The target is the nucleotidyl transferase AbiEii toxin (Type IV TA system) from Streptomyces, possibly a single domain of it.

Target sequence: MNLTDLHRRLLADVLTVGGPYPLVLTGGYAVQAHGLVDRLSQDLDVATENPERMENIAATVRTGLVLSLEDVVGTKVRALADRGLARDLIDVRAAADRWSHAELETLGRRHARDTFDLDDLQARLTSIDWIDDAEFAAYGLDEESTAELRRWAQSWADDITERLHELEVDDDI

Starting antibody Fv, with heavy and light chains each numbered sequentially: VH: EVQLVESGGGLVQPGGSLRLSCAASGFTSDEDHMHWVRQAPGKGLEWVASISLKYGSTYYADSVKGRFTISADTSKNTAYLQMNSLRAEDTAVYYCARTDWALGPALAYWGQGTLVTVSS VL: DIQMTQSPSSLSASVGDRVTITCRASQSIEVMLAWYQQKPGKAPKLLIYSVSRLQSGVPSRFSGSRSGTDFTLTISSLQPEDFATYYCQQSRNKLLTFGQGTKVEIK

Predicted starting complex, target first:
Amino acid sequence: MNLTDLHRRLLADVLTVGGPYPLVLTGGYAVQAHGLVDRLSQDLDVATENPERMENIAATVRTGLVLSLEDVVGTKVRALADRGLARDLIDVRAAADRWSHAELETLGRRHARDTFDLDDLQARLTSIDWIDDAEFAAYGLDEESTAELRRWAQSWADDITERLHELEVDDDI
Amino acid sequence: EVQLVESGGGLVQPGGSLRLSCAASGFTSDEDHMHWVRQAPGKGLEWVASISLKYGSTYYADSVKGRFTISADTSKNTAYLQMNSLRAEDTAVYYCARTDWALGPALAYWGQGTLVTVSS
Amino acid sequence: DIQMTQSPSSLSASVGDRVTITCRASQSIEVMLAWYQQKPGKAPKLLIYSVSRLQSGVPSRFSGSRSGTDFTLTISSLQPEDFATYYCQQSRNKLLTFGQGTKVEIK
């Protein structure tokens, strides 16, 4: 694998890891991914003649891209819990195809210096009823996508309620 | 320092019109909603109308729908309540209230109120 | 519309008493409930949002709790300055509704 092929592969990996999510365009992921690729590209002059070293570098970059995406998603989950804006709901929904409710909560906790409270997240998810369809339409969501987003948010709020209820019953025993 | 100050209350005959103003100061976010809440003499609180400051979407209690219009002029940091076809049962102190979206939809800030009396 | 049924309509208590005010929603409102205090001749003041979160500056003797659609405001040790009328309010949707209010009188 030559330097041009490695750069092409690294760019493909950036798009593969982050491409289906709007986060790549608006979050810190693009900056982190670009910086990682630049640093490793500068080191590649030493390793360009060894295909096994090129593969190890590519694997290291891919691992770093995945960790950078998890950091961005966790930041978005924290923003949803803290702010509850239409953008925050849209951004976290984009991640929900890859991470479960519990995984998203875990990623959000990694970015909390204070206690990450499920009651606060639940309150923000149910607050979606305060956000008009017009606000979501300004981000390009049609009526069906908006309805799905509302169902998604309510489903997560219901899941939180159910898990908190299970903890309360266990404490009573 | 955040403040909400209502004005425009007074005495009006049934069928008349009145316009209330709510001047806001010290707020830095447009994610909030402005509300009008009224309280008839000796009675409880009744929500009247709301407006989204960012998008201009409006909502009304059934008791005022079609007669009252809420609006906002963000360049003047002022919300308005245009009250038409007033009735005796509209007699109340009218408060403006505003969310702090960091706290969700709760009415975090309130003005002092302005009295509207609808009487012959 | 979501109806909020608040009880009692009034109560009398002594300084130091534990006071409990109840509010019931006609349907699920999740955690979208706030409590307000209003003193005579004054505007309402937010006490508690999201069931149990104290607004800044509110003394810790105030607390809120939920069981299903039943919500409770508790004053653990009533003080003379707590003489007021208390309102619950749901904000689950954009058609806000208040409870009827509870007047707390100090004996």

All structures and binding outcomes here are computed predictions, not measurements.

## Trial 1: heavy Y59Q and A102D

Heavy Y59Q with heavy A102D: predicted binding improves over the running best, here the starting design. In CDR-H2, heavy Tyr59 donates a hydrogen bond to target Asp132, whereas glutamine finds no lasting contact. In CDR-H3, heavy Asp102 keeps the backbone hydrogen bond that alanine makes to target Arg124. A negative charge near that arginine may help, but neither replacement is tested alone, so neither can take the credit. Both carry forward.

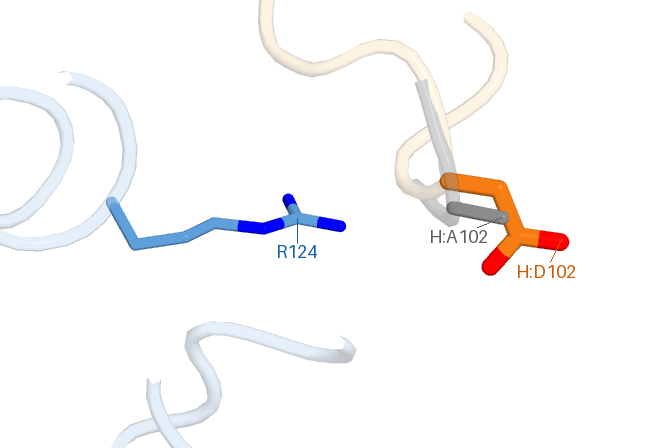
Heavy A102D beside target Arg124, with the old side chain in gray, the new one in orange and the target in blue. Dashes in these pictures mark polar contacts in a single prediction; the discussion ignores those that don't recur across predictions.

## Trial 2: light R92E

If you make light R92E, binding is predicted to go down. Light Arg92 in CDR-L3 forms a salt bridge with target Asp129, hydrogen-bonds to target Gln154 and lies against target Thr126. Glutamate gives up all of this and puts a negative charge near Asp129. Trading attraction for repulsion is the likely cause, and contacts gained on the heavy chain do not make up for it. The arginine stays.

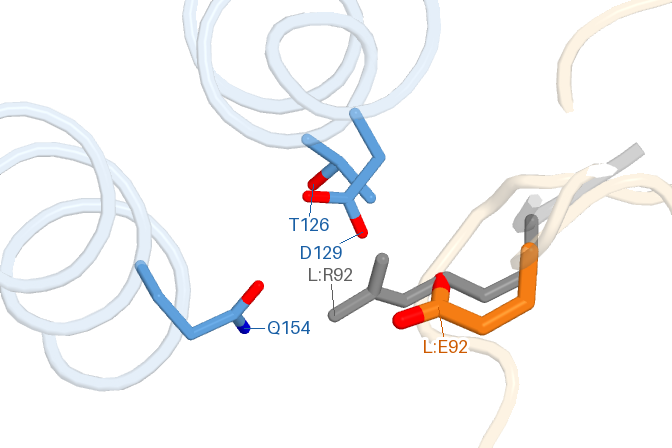
Light R92E with target Thr126, Asp129 and Gln154.

## Trial 3: heavy P105Q

The binding outlook for heavy P105Q is likely positive. Heavy Pro105 in CDR-H3 rests against target Trp130. Glutamine preserves that contact and adds a hydrogen bond to target Ser127, which proline's side chain cannot make.

The surrounding loop also adjusts. Heavy Thr99 meets target Trp130 and heavy Trp101 reaches target Leu85 and Ile131, while heavy Asp102 loses its backbone bond to target Arg124. The gain may reflect both the new polar contact and a better-seated loop. This variant becomes the running best.

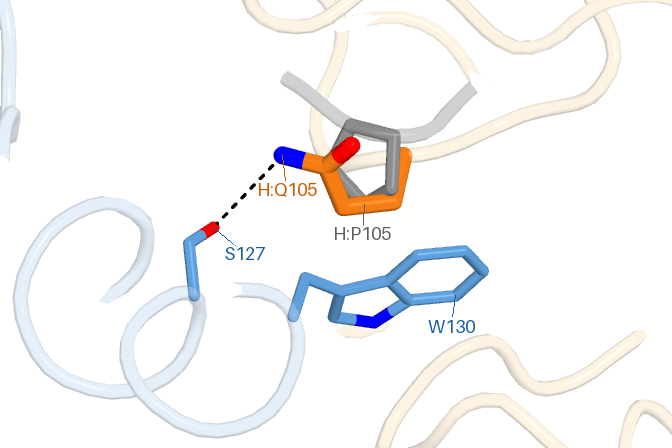
Heavy P105Q with target Ser127 and Trp130.

## Trial 4: heavy E31K

For the heavy E31K variant, predicted affinity holds steady. Heavy Glu31 in CDR-H1 touches target Leu85 and sits near the like charge of target Glu135. Lysine keeps the leucine contact and removes the repulsion, but forms no salt bridge, and heavy Thr99 slips off target Trp130. Charge seems to matter little at this position, and the replacement is not kept.

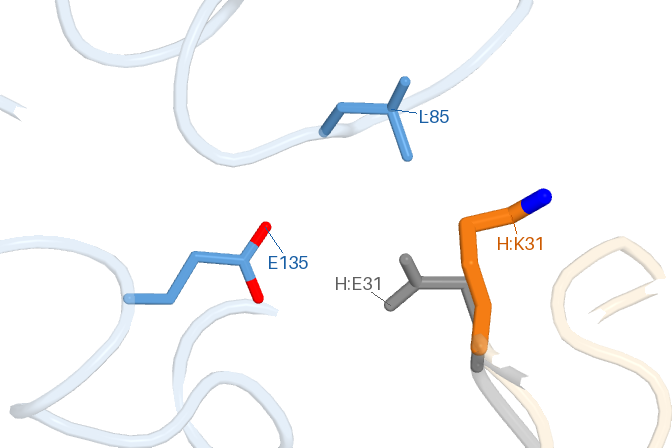
Heavy E31K with target Leu85 and Glu135.

## Trial 5: light E30Y

Light E30Y: modelled binding improves over the running best. Light Glu30 in CDR-L1 hydrogen-bonds to target Gln122, Gln154 and Thr161 and touches target Thr126, but its carboxylate lies close to target Asp158. Tyrosine gives up those hydrogen bonds, spreads across target Gln122, Thr126, Ala157 and Asp158, and forms its own hydrogen bond to Asp158.

Nearby, light Val31 gains contact with target Asp119 and a backbone bond to target Gln122, and framework residue light Arg66 forms a salt bridge with Asp119. A broad, neutral ring appears to suit these helices better than an acid does. Light Tyr30 carries forward.

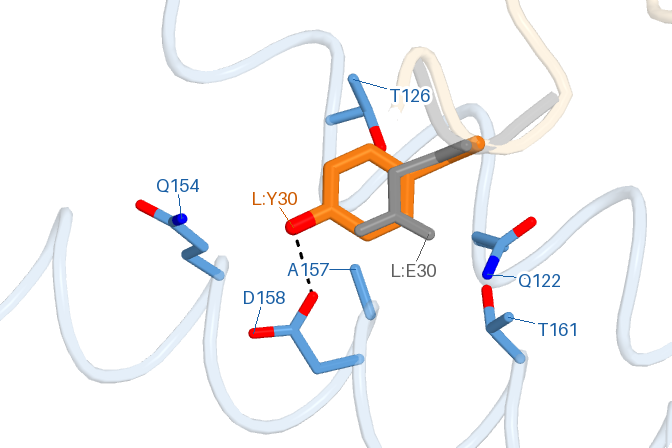
Light E30Y among target Gln122, Thr126, Gln154, Ala157, Asp158 and Thr161.

## Trial 6: light Y30K

If you make light Y30K, expected binding goes down. Lysine still lies along target Thr126, Ala157 and Asp158, forms a salt bridge with Asp158 and hydrogen-bonds to target Gln154. However, it loses tyrosine's contact with target Gln122. Light Val31 also leaves target Asp119, heavy Glu31 leaves target Leu85, and heavy Gln105 loses its bond to target Ser127.

With both an acid and a base trailing tyrosine, the ring's shape probably matters more here than complementary charge. The tyrosine stays.

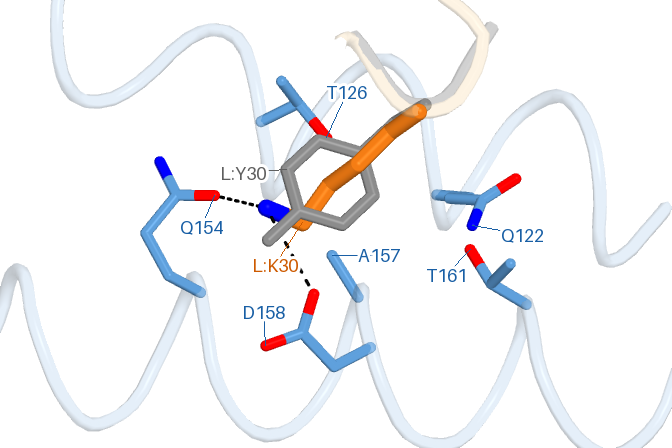
Light Y30K among target Gln122, Thr126, Gln154, Ala157, Asp158 and Thr161.

## Trial 7: light R92K

The binding outlook for light R92K is likely neutral. Lysine retains the salt bridge that light Arg92 makes with target Asp129, though it drops the contact with target Thr126. Set beside the glutamate result, this suggests that positive charge is the main requirement. The running best is unchanged.

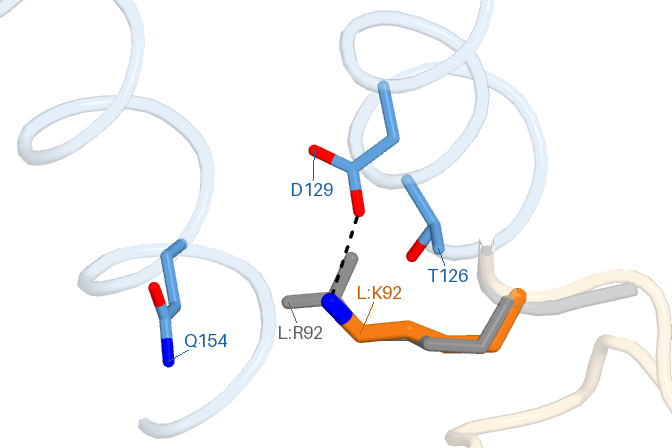
Light R92K with target Thr126, Asp129 and Gln154.

## Trial 8: light S52Y

For the light S52Y variant, computed affinity stays level. Light Ser52 in CDR-L2 has no persistent contact, while tyrosine reaches target Asp119. Meanwhile, light Val31 and light Arg66 lose their hydrogen bonds to target Gln122. The added surface may simply offset those losses, and the serine is retained.

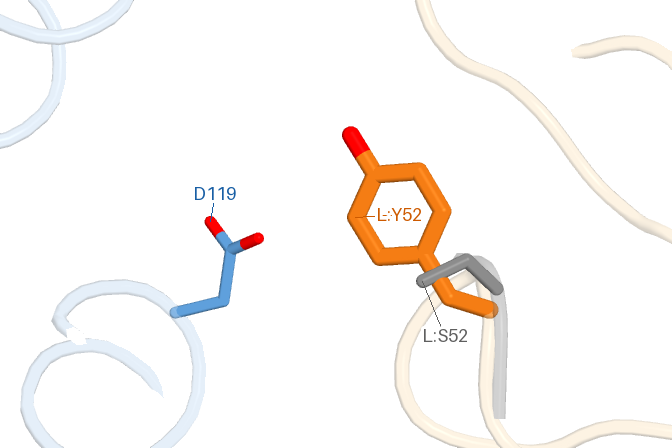
Light S52Y beside target Asp119.

## Trial 9: heavy H35F and T99W

Heavy H35F with heavy T99W: predicted binding deteriorates versus the running best. Heavy His35 in CDR-H1 and heavy Thr99 in CDR-H3 both touch target Trp130, as do their larger replacements. Heavy Trp101 gains contact with target Gly84, but heavy Gln105 loses its bond to target Ser127, heavy Glu31 leaves target Leu85, and light Val31 loses its backbone bond to target Gln122.

The extra bulk may crowd an already well-enclosed tryptophan, though the loss cannot be assigned to either replacement alone. Neither is kept.

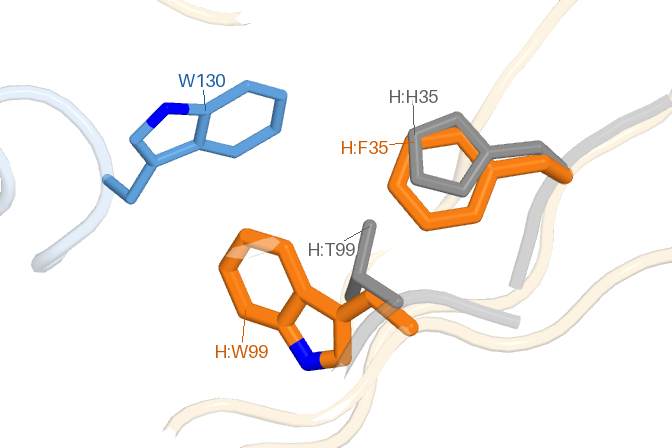
Heavy H35F and T99W around target Trp130.

## Trial 10: heavy E31D

If you make heavy E31D, binding is expected to stay put. The shorter aspartate only grazes target Leu85 and no longer sits close to target Glu135. Glutamate, lysine and aspartate all fare alike, so this position probably contributes little. Heavy Glu31 remains.

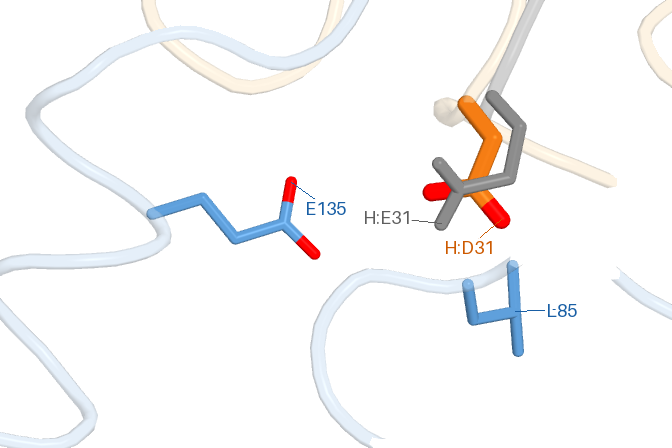
Heavy E31D with target Leu85 and Glu135.

## Trial 11: heavy S52L

Heavy S52L has a likely neutral binding outlook. Heavy Ser52 in CDR-H2 just brushes target Asp132, and leucine makes fuller contact. Heavy Tyr55 gains a hydrogen bond to target Glu135, while the heavy Glu31 contact with target Leu85 and the light Val31 bond to target Gln122 disappear. A hydrocarbon side chain offers a carboxylate no polar partner, which may limit the value of the closer fit. The replacement is set aside.

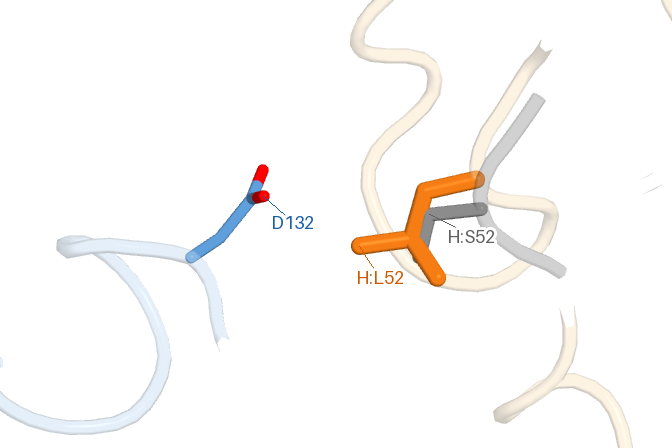
Heavy S52L beside target Asp132.

## Trial 12: light R92K and N93S

For the variant with light R92K and N93S, predicted affinity holds steady. Light Lys92 keeps both the salt bridge to target Asp129 and, this time, the contact with target Thr126. Light Asn93 only skims target Asp129 and Trp130, and serine skims Trp130 alone. Heavy Thr99 loses touch with that tryptophan.

Since light R92K is also neutral by itself, the neighboring side chain seems to have little influence. Neither replacement carries forward.

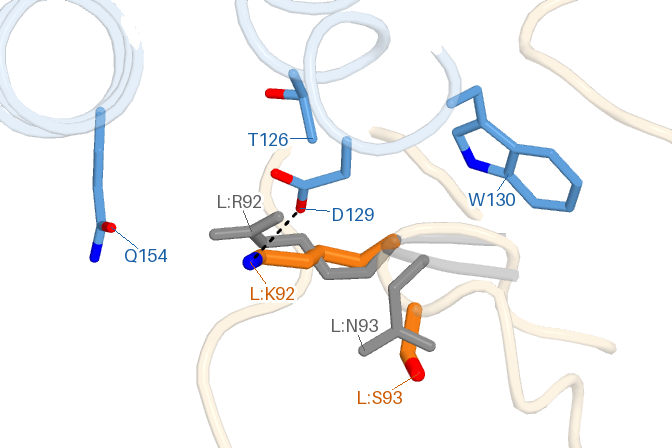
Light R92K and N93S with target Thr126, Asp129, Trp130 and Gln154.

## Trial 13: light R53F

Light R53F: computed binding deteriorates versus the running best. Light Arg53 in CDR-L2 forms salt bridges with target Asp117 and Asp120. Phenylalanine hardly reaches either, and light Val31 loses its backbone bond to target Gln122. The likely explanation is that an uncharged ring cannot replace a cation at this acidic patch. The arginine stays.

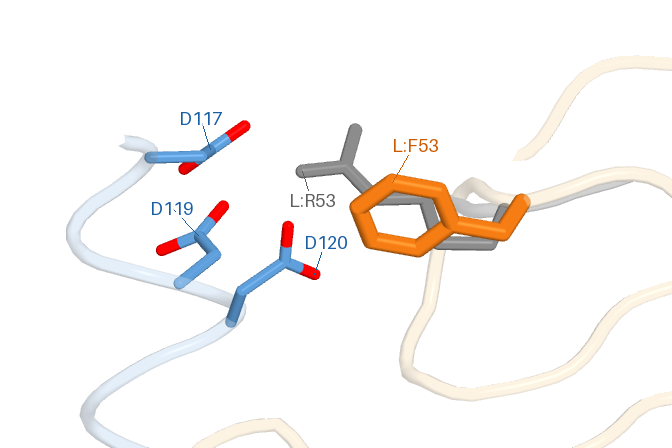
Light R53F with target Asp117, Asp119 and Asp120.

## Trial 14: heavy S57Y

If you make heavy S57Y, modelled binding stays about the same. Heavy Ser57 in CDR-H2 hydrogen-bonds to target Asp132, whereas tyrosine leans against Asp132 and target Ala134. Heavy Ser52 takes over the hydrogen bond, and heavy Tyr55 gains one to target Glu135. The heavy Glu31 contact with target Leu85 and the light Val31 bond to target Gln122 are lost. These exchanges appear to balance, and the running best stands.

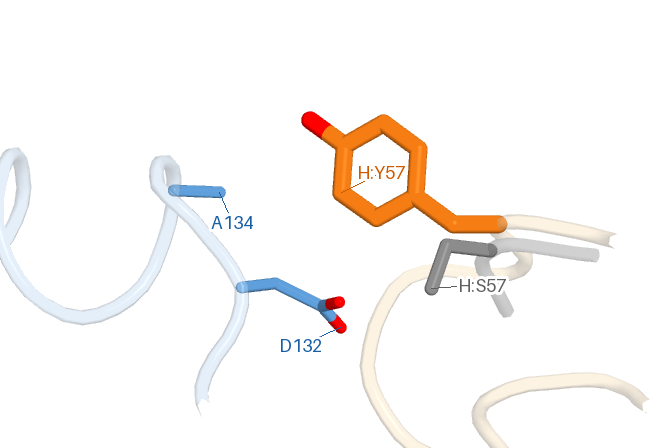
Heavy S57Y with target Asp132 and Ala134.

## Trial 15: heavy S52N and light R92K

The binding outlook for heavy S52N with light R92K is likely neutral. Heavy Asn52 turns serine's glancing contact with target Asp132 into a closer fit with a hydrogen bond. Light Lys92 preserves arginine's contacts with target Thr126 and Asp129.

Against this, heavy Lys54 loses its salt bridge to target Glu135, heavy Glu31 leaves target Leu85, and light Val31 loses its bond to target Gln122. As with leucine at heavy position 52, more contact with Asp132 brings no predicted gain. Neither replacement is kept.

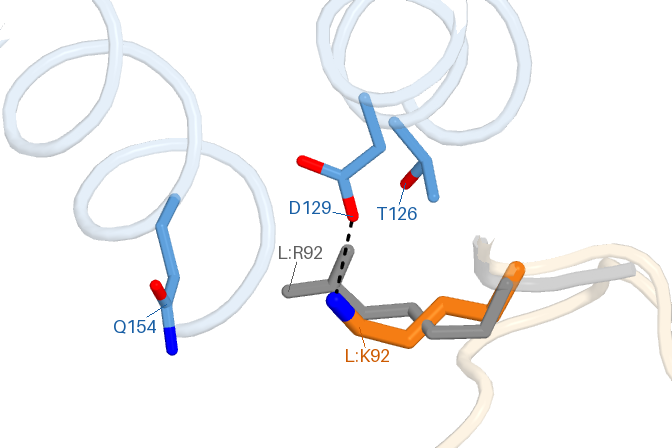
Light R92K with target Thr126, Asp129 and Gln154.

## The overall best design

The best design comes from trial 5 and carries heavy Y59Q, A102D and P105Q with light E30Y. Its predicted binding is far better than that of the starting design, and its interface is modelled with confidence.

Final sequence: VH: EVQLVESGGGLVQPGGSLRLSCAASGFTSDEDHMHWVRQAPGKGLEWVASISLKYGSTQYADSVKGRFTISADTSKNTAYLQMNSLRAEDTAVYYCARTDWDLGQALAYWGQGTLVTVSS VL: DIQMTQSPSSLSASVGDRVTITCRASQSIYVMLAWYQQKPGKAPKLLIYSVSRLQSGVPSRFSGSRSGTDFTLTISSLQPEDFATYYCQQSRNKLLTFGQGTKVEIK

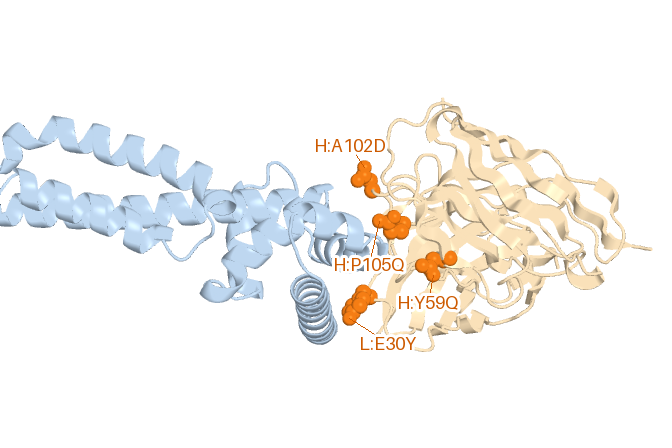
The final complex, with the target in pale blue, the binder in pale orange and side chains that differ from the start as orange spheres.

## What this target wants

The predictions favor a close enclosure of target Trp130, built from heavy His33, His35, Thr99, Trp101 and Gln105 and light Lys94 and Leu96, with a backbone hydrogen bond from light Ser91. Glutamine suits heavy position 105, where it also reaches target Ser127. Heavy Asp102 forms a salt bridge with target Arg124 in the final model, although its benefit is never separated from that of heavy Gln59.

Around this core, the models favor positive side chains facing the target's acids: arginine at light position 53 for Asp117 and Asp120, and arginine or lysine at light position 92 for Asp129. Light Arg66 and Lys94 and heavy Lys54 follow the same pattern, though they are untested. Light position 30 is the exception, where tyrosine is preferred to either charge tried, even beside target Asp158.

The predictions argue against an acid at light position 92, phenylalanine at light position 53, and enlarging heavy positions 35 and 99 together. The replacements tried at heavy positions 31, 52 and 57 and light positions 52 and 93 are tolerated, but add nothing to predicted binding.